# Fitting a nanobody to an FtsK gamma domain-containing protein

A glutamate at the end of a helix stands out on this target, an FtsK gamma domain-containing protein from Vibrionaceae. The starting nanobody meets it with a salt bridge, a backbone hydrogen bond and close packing.

Target sequence: MNHDDLMMKLEQREQRILNQVVVGLSEREVFGTSAIQRLCRIGYNFARRIVELGVSEGLFCSVNDYQFSLTEQGKALSEKIKNQQKQPL

Starting nanobody: QVQLQESGGGLVQPGGSLRLSCAASGRSDIVFRMGWFRQAPGKGREFVASIRSFSGSTDYTDSVKGRFTISRDNAKNTMYLQMNNLKPEDTATYYCARGLSSRGYANENLYQHWGQGTQVTVSS

Backbone model:
């Protein structure tokens, strides 16, 4: 497996985890890395990476050094994912 | 499964303008990056521009900065490339692509879905 293949697999995993976070923490006003770690059963370093990714993609905003919240775009994505999961094929 | 379809290519004189469109269909429930790549005859495919689906952040190859503008209409699930002040060296087949990566936006191997391409020819 070459470097590009490994990077693509990592990005696919990051996207799956990001989807879990925007859905699973959508009812929280604020959350930190520990909530992500518990929800997704991942280590601190990966949870921190997910926070950085969510902020850079406009899905999370920083409330302070340790707490984040979903942006309106993050809430909209959460609702889109939930609605797609409910629709029969 | 995401399907991409380009349109808007054609023949134009130097200094002219074209607007390319890339319509996406299929399930689109994750964060993604859309991009434009181009390939001139006898050359490799090169990065042109990219845009992130939610932040709207853009990146451009140096030779098109100030002339090309990438944008996205989320309601229509369509990406656009406005190409102004076109030059003969812009002649190429233009491909839209969709990837998941915030990393390596210029690396074509990190884009999972590709359109069929649309021809842009800039000739007097």
């Amino acid at each position: 497996m070459n470097h590009d293949d490994l990077m693509m697999k990592l990005e696919q995993r990051e996207q799956r985890i990001l989807n879990q976070v925007v859905v699973g923490l959508s009812e929280r006003e604020v959350f930190g890395t520990s909530a992500i770690q518990r929800l997704c059963r991942i280590g601190y370093n990966f949870a921190r990476r997910i926070v950085e990714l969510g902020v850079s993609e406009g899905l999370f905003c920083s409330v302070n050094d340790y707490q984040f919240s979903l942006t309106e775009q993050g809430k909209a994505l959460s609702e889109k994912i939930k609605n797609q999961q409910k629709q029969p094929l | 499964q995401v399907q991409l379809q380009e349109s808007g290519g054609g023949l134009v004189q130097p200094g002219g303008s074209l607007r390319l469109s890339c319509a996406a269909s299929g399930r689109s429930d994750i964060v993604f990056r859309m991009g434009w790549f181009r390939q001139a005859p006898g050359k490799g495919r090169e990065f042109v521009a990219s845009i992130r689906s939610f932040s709207g952040s853009t990146d451009y190859t140096d030779s098109v900065k100030g002339r090309f503008t990438i944008s996205r209409d989320n309601a229509k699930n369509t990406m656009y490339l406005q190409m102004n002040n076109l030059k003969p060296e812009d002649t190429a087949t233009y491909y839209c692509a969709r990837g998941l990566s915030s990393r390596g936006y210029a690396n074509e191997n990190l884009y999972q879905h590709w359109g069929q391409g649309t021809q842009v020819t800039v000739s007097s």

Numbering runs sequentially along each chain, with no antibody scheme. Every structure and binding effect here is computed, not measured.

That glutamate is target E57, contacted by binder V31 in CDR1 and by R52 and S55 in CDR2. Binder F54 lies against target L59 and L77, while CDR3 follows the target's first helix from D4 to Q15. Each step makes one or more swaps in the parent, the best design so far, and is compared with it. Swaps always refer to the binder.

## Step 1: F32L/F54Y

The predicted outcome of F32L/F54Y is a large gain of affinity. In CDR1, F32 has no lasting contact, whereas L32 settles against target Q15 and E57. In CDR2, Y54 keeps the ring against target L59 and L77 and trades a backbone hydrogen bond to Q73 for packing. Leucine may fit where a rigid ring cannot, but this step cannot divide the credit. The variant becomes the parent.

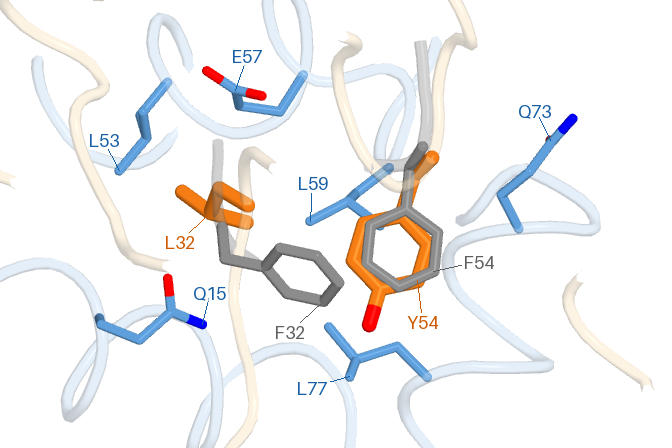
F32L/F54Y near target Q15, E57, L59 and L77, with old side chains gray, new ones orange and target residues blue. In every panel, a dashed line is a polar contact in that particular model; the text follows the consensus of the predictions, so the two can differ.

## Step 2: L100P

In this binder, L100P is not expected to alter binding appreciably. This CDR3 position keeps target E11 and Q12, exchanging Q15 for M8, while binder Q112 loses M8. Proline seems to offer a comparable nonpolar surface. The parent stays.

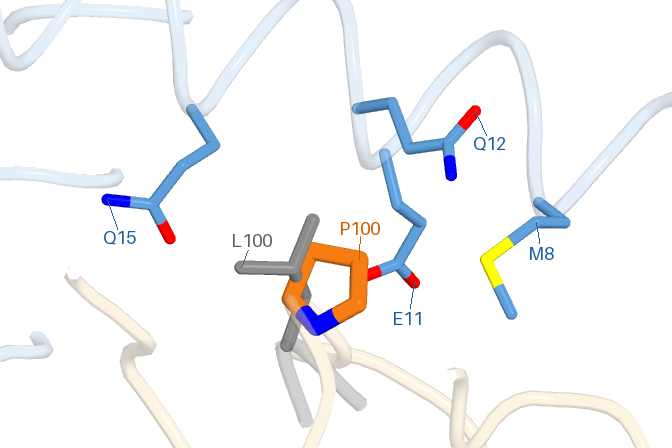
L100P beside target M8, E11, Q12 and Q15.

## Step 3: N107R

For N107R, the computed verdict is a badly impaired binder. N107 in CDR3 hydrogen-bonds to target D4, which the longer arginine only grazes, and binder R103 loses its backbone hydrogen bond to target E11. A complementary charge may be worth little unless this loop can position it. The swap is dropped.

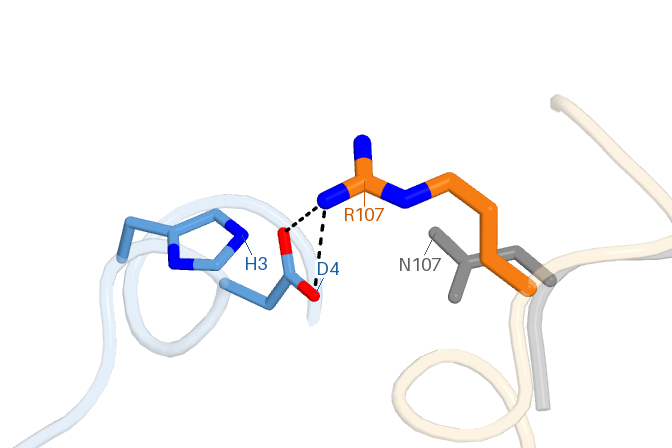
N107R with target H3 and D4.

## Step 4: L32I

L32I is predicted to weaken binding to the target. Isoleucine retains target E57 but loses Q15, and nearby binder I30 shifts from target K80 to L18 and N19. The isomers differ in where they branch, so shape probably matters here as well as hydrophobicity. Leucine stays.

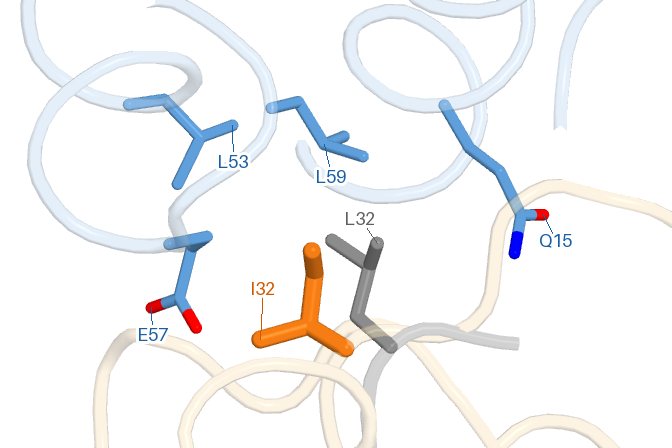
L32I among target Q15, L53, E57 and L59.

## Step 5: R103W/Y111L

With R103W/Y111L, modelled affinity falls far below the parent's. The variant cannot be placed reliably, so only the old CDR3 contacts are informative. R103 lies against target M7 and salt-bridges E14, while Y111 just brushes M8. Tryptophan cannot supply that charge pairing, though either swap could be responsible. Neither is kept.

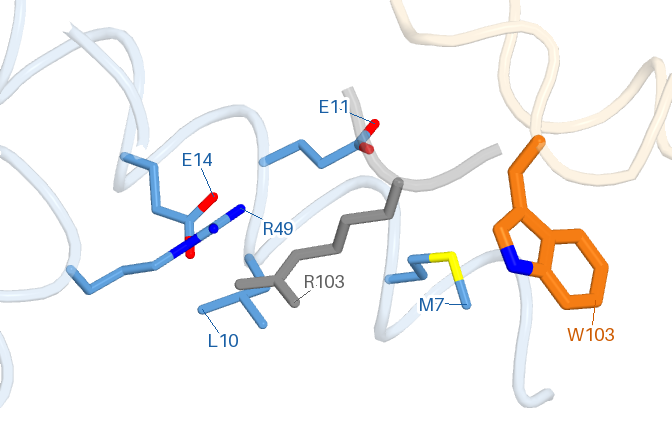
R103W laid onto the parent's pose, with target M7, L10, E11, E14 and R49.

## Step 6: S101K

The binder with S101K should, by prediction, bind much less avidly than the parent. S101 in CDR3 has only slight contact with target E11, and the lysine variant yields no trustworthy complex. Lysine near glutamate sounds attractive, but there may be too little room for it. Serine stays.

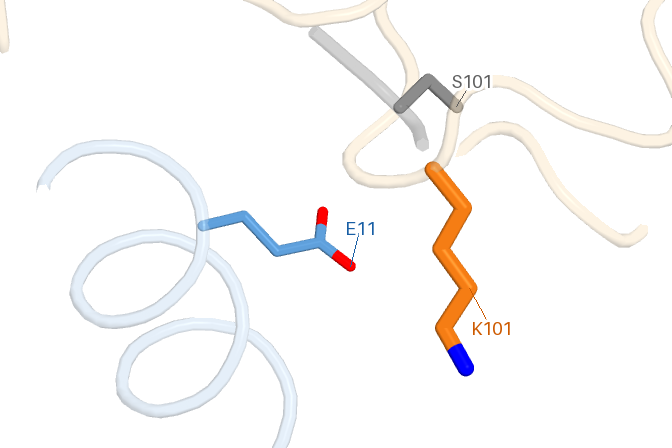
S101K next to target E11.

## Step 7: R52E/Y54D/L110V

For R52E/Y54D/L110V, the prediction is a large loss of affinity. In the parent, R52 salt-bridges target E57, Y54 covers L59 and L77, and L110 in CDR3 rests on M7 and M8. The variant's placement is uncertain. Bringing acids toward E57 while stripping away nonpolar surface plausibly hurts, but no swap is isolated. All are discarded.

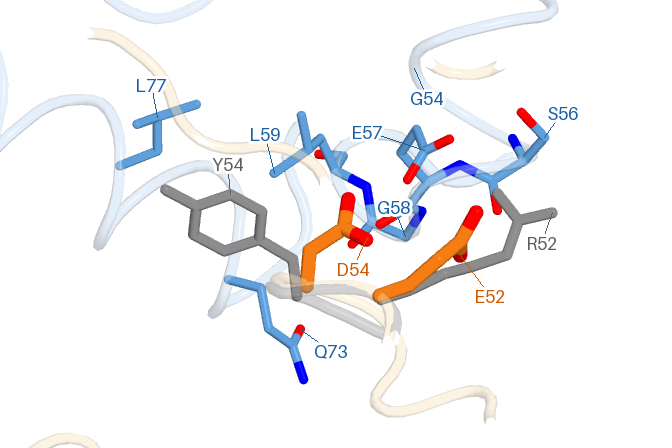
R52E/Y54D laid onto the parent's pose, near target E57, L59, Q73 and L77.

## Step 8: S55T/L100P/N107R

In this binder, S55T/L100P/N107R is predicted to boost binding. T55 stays against target E57 but lacks serine's backbone hydrogen bond. P100 sits on target M8 and E11, and R107 gives up D4 for a light touch on M7. Binder I30 gains packing against target Q15 and L18, plus a backbone hydrogen bond to Q15.

Alone, L100P was neutral and N107R strongly unfavorable, so S55T may be helping, or the swaps may depend on one another. The whole set enters the new parent.

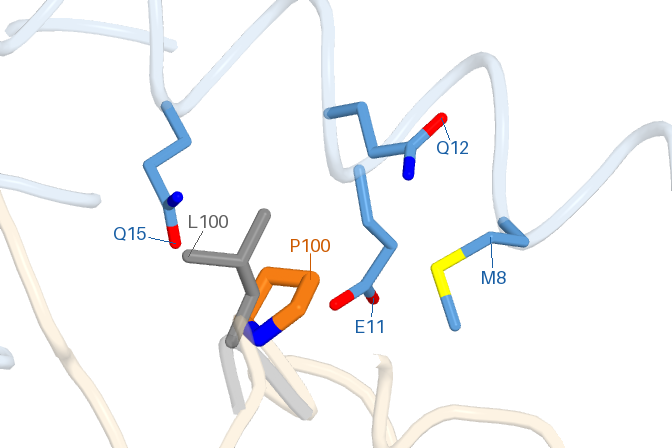
L100P with target M8, E11, Q12 and Q15.

## Step 9: R103Y

The R103Y variant is modelled as an impaired binder. In this parent, R103 salt-bridges target E11 and E14. Tyrosine keeps the packing against M7 and E11 and the backbone hydrogen bond, but loses both bridges. Charge pairing seems to outweigh any repulsion from nearby target R49, although binder R33 also loses a bridge to target E57. Arginine stays.

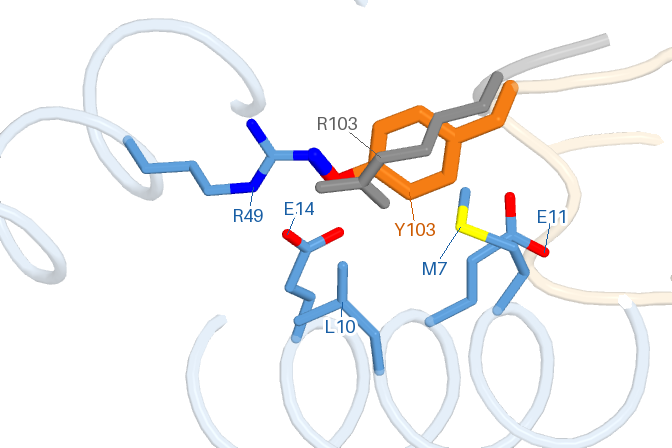
R103Y facing target M7, L10, E11, E14 and R49.

## Step 10: P100S/R103Y

P100S/R103Y greatly weakens predicted binding. No dependable arrangement emerges to replace P100's packing on target M8 and E11 or R103's salt bridges. The loss exceeds that of R103Y alone, suggesting that serine adds a cost, perhaps because both leucine and proline offer more nonpolar surface. The parent stands.

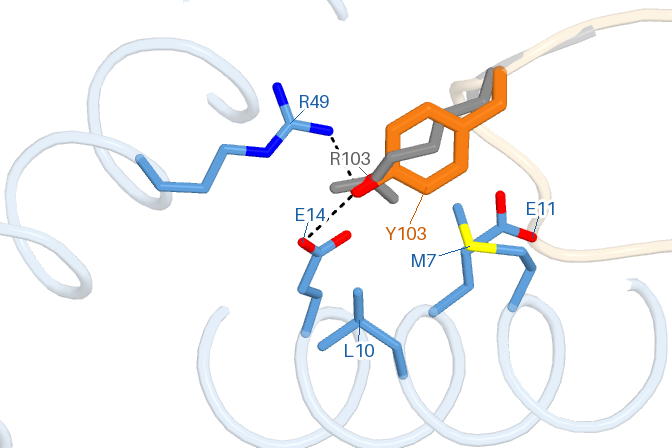
R103Y, one of this step's swaps, near target M7, E11, E14 and R49.

## Step 11: S28L/Y54R/S101A

Computed affinity for S28L/Y54R/S101A is sharply decreased. L28 in CDR1 preserves the backbone hydrogen bond to target Q84. R54, however, leaves L59 and L77 and brings its positive charge near target K80, while A101 loses a backbone hydrogen bond to E11. Replacing the ring with a repelled charge is a likely contributor, though untested alone. None is retained.

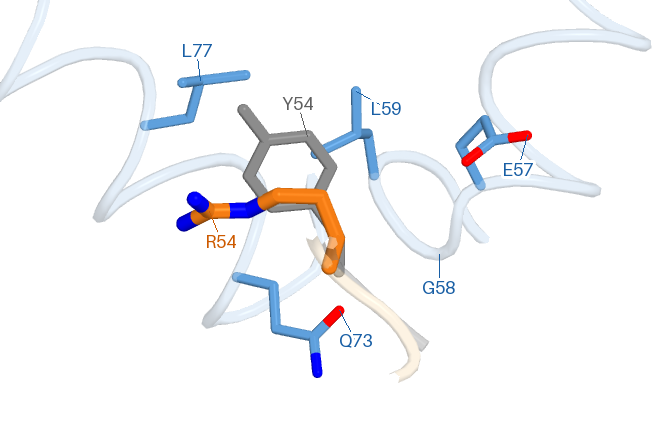
Y54R beside target E57, L59, Q73 and L77.

## Step 12: L32H/S101I

The binder with L32H/S101I is expected to bind far less avidly than the parent. L32 now nestles against target L18, L53 and E57, and S101 has a backbone hydrogen bond to E11. The variant's position is unresolved. A polar ring among leucines could hurt, as could extra bulk at 101. Both swaps are set aside.

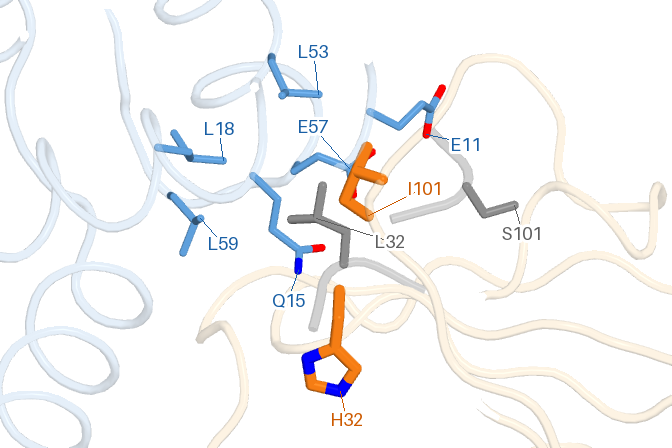
L32H/S101I laid onto the parent's pose, with target E11, L18, L53 and E57.

## Step 13: R107Y/Q112Y

R107Y/Q112Y brings a large predicted loss of affinity. Both CDR3 residues touch the target only lightly in the parent. Y107 makes no steady contact, and Y112 merely skims target Q12. Binder R33 loses its bridge to target E57, and binder R52 its hydrogen bond to the S56 backbone. That hints at a wider shift, but the local contacts do not explain so large a loss. The parent is unchanged.

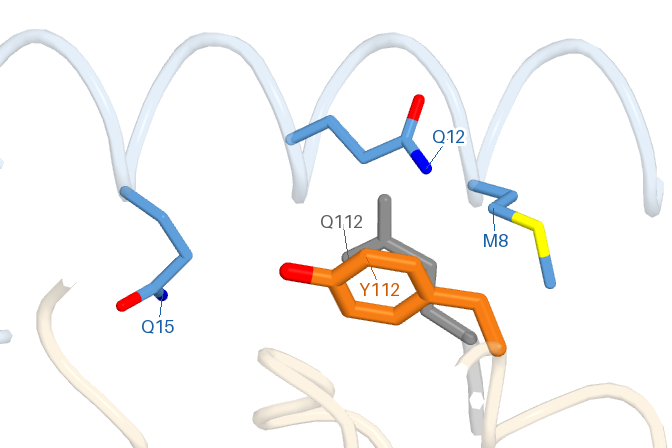
Q112Y near target M8, Q12 and Q15.

## Step 14: L32F

In this binder, L32F is modelled to reduce binding severely. Restoring the original phenylalanine leaves no credible bound structure, where leucine had fitted against target L18, L53 and E57. This single swap supports a role for leucine in step 1 and, with L32I, suggests a space selective for shape. L32 remains.

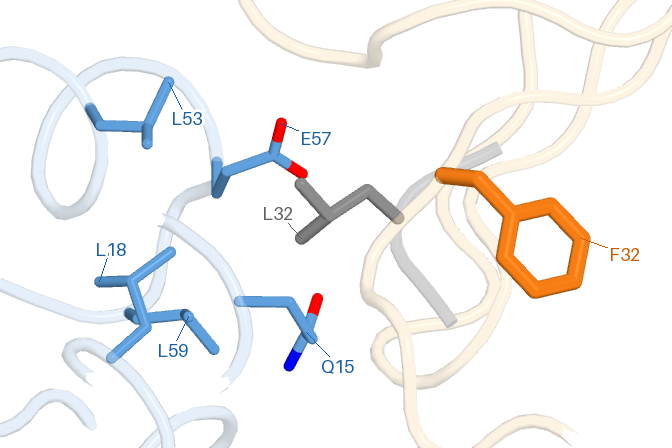
L32F among target Q15, L18, L53, E57 and L59.

## Step 15: R27S

For R27S, the computed verdict is a roughly equivalent binder. R27 in CDR1 only brushes target Q84 and Q85, and serine makes no lasting contact. Binder S28 also loses its backbone hydrogen bond to Q84, so this edge of the interface seems to contribute little. The parent keeps R27.

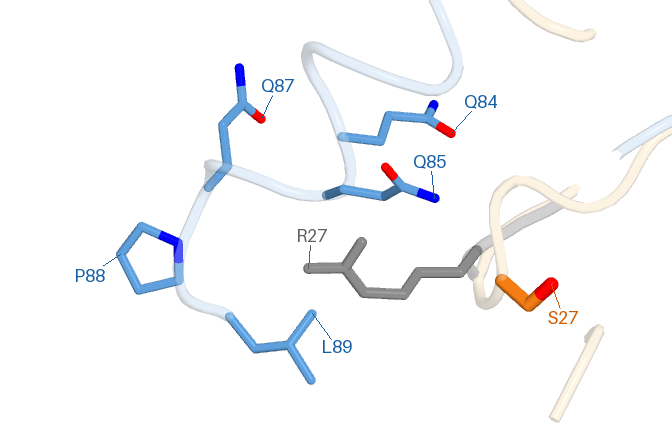
R27S near target Q84, Q85 and L89.

## Step 16: Y111F

Y111F weakens binding in the prediction. Either ring makes only glancing contact with target M8, so direct contact does not explain the result. Elsewhere, binder L32 loses target L53 and hydrogen bonds rearrange. The hydroxyl may help support the binder's own loop. Tyrosine stays.

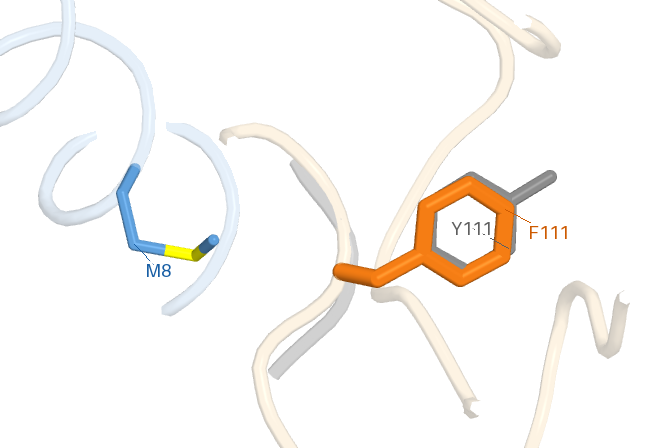
Y111F beside target M8.

## Step 17: I30L/Y54G/R103K

With I30L/Y54G/R103K, predicted affinity is greatly decreased. Each swap alters a well-connected residue: I30 against target Q15, L18, N19 and L77, Y54 against L59, Q73 and L77, and R103 bridging E11 and E14. The variant has no reliable placement. Removing the ring is the most drastic change, but the subtler swaps cannot be cleared. All are dropped.

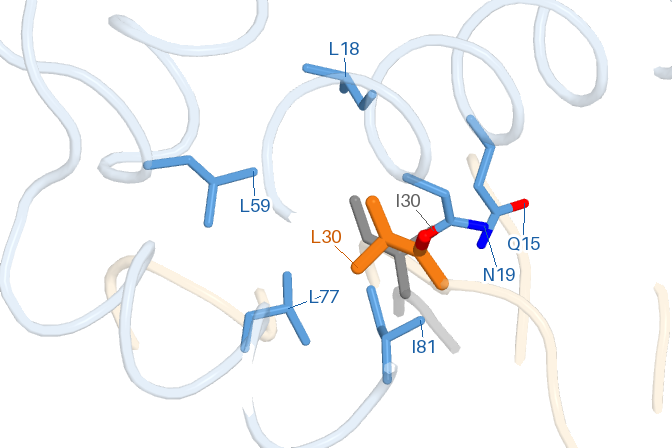
I30L with target Q15, L18, N19, L59, L77 and I81.

## Step 18: L110Y

The binder with L110Y is predicted to bind more avidly than the parent. Curiously, leucine rests on target M7 and M8, while tyrosine only grazes M8. Binder P100 gains target Q12, framework N74 gains a backbone hydrogen bond to target K80, and hydrogen bonds around E11 are reshuffled. The benefit may be indirect, through how the binder sits. This variant becomes the parent.

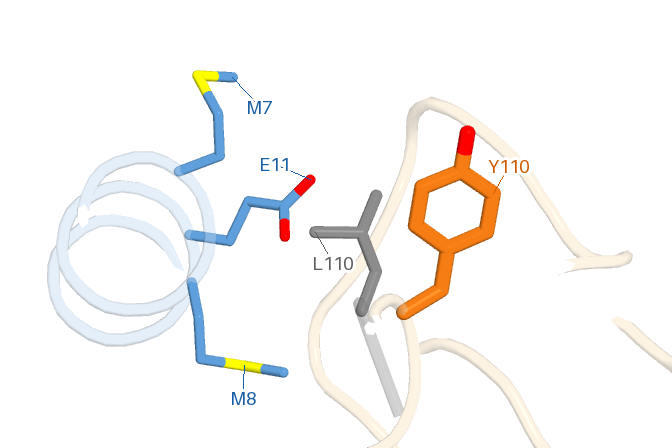
L110Y near target M7, M8 and E11.

## Step 19: S28V/I30K

The predicted outcome of S28V/I30K is a large loss of affinity. The parent's S28 makes a backbone hydrogen bond to target Q84, and I30 lies among L18, L59 and L77. The variant cannot be positioned with confidence. Burying lysine among leucines would be costly, though valine's share is unknown. Neither swap is adopted.

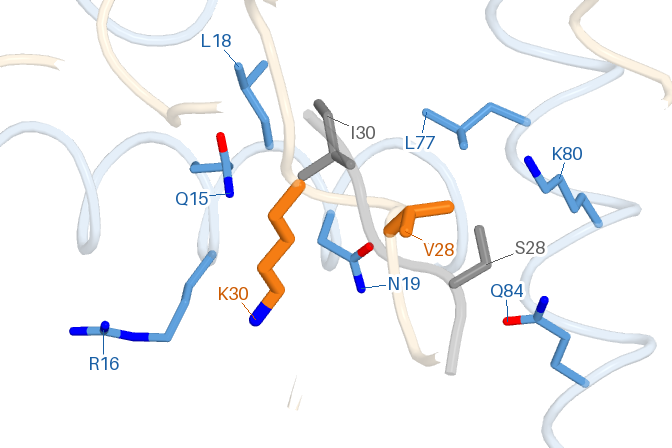
S28V/I30K laid onto the parent's pose, near target Q15, L18, L77, K80 and Q84.

## The resulting design

The best design comes from step 18 and carries F32L/F54Y/S55T/L100P/N107R/L110Y. Its interface is modelled with confidence, and its predicted binding is far better than the starting nanobody's.

Final sequence: QVQLQESGGGLVQPGGSLRLSCAASGRSDIVLRMGWFRQAPGKGREFVASIRSYTGSTDYTDSVKGRFTISRDNAKNTMYLQMNNLKPEDTATYYCARGPSSRGYARENYYQHWGQGTQVTVSS

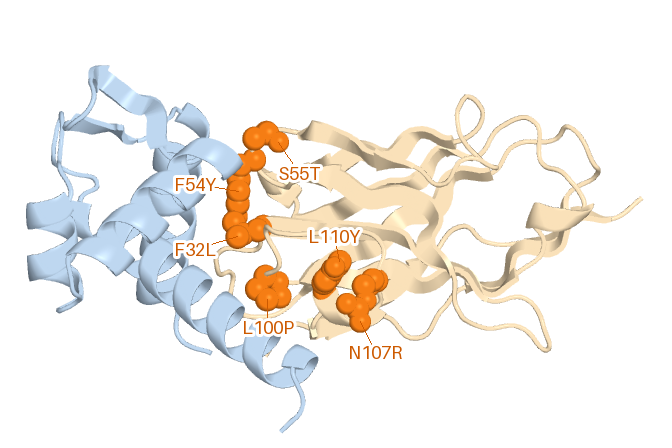
The final complex, with the target pale blue, the binder pale orange and side chains that differ from the start as orange spheres.

## What this target wants

The predictions favor close nonpolar cover for the target's leucines. Binder L32 against target L18 and L53 is the best-supported choice, since both isoleucine and phenylalanine do worse. Binder I30 and an aromatic ring at 54 cover target L59 and L77. Every variant that charges either position or removes the ring fares badly, though always alongside other swaps.

Around the target's acids, the predictions favor well-placed charges and hydrogen bonds. Binder R52 pairs with target E57, with T55 alongside. Binder R103 pairs with target E11, and in earlier parents with E14. Position 101 appears to suit a small serine, which hydrogen-bonds to E11. Binder N109 and R107 engage target D4 in the final model, but R107 is costly when introduced alone and is supported only in combination.

Along the target's first helix, proline or leucine serves at binder 100. Tyrosine is favored at 110 and 111 despite little direct contact, while position 27 tolerates serine.

The changes the predictions argue against are rings at 32, bulk at 101, an aromatic in place of R103, acids facing target E57, and positive charges added merely because an acid is nearby.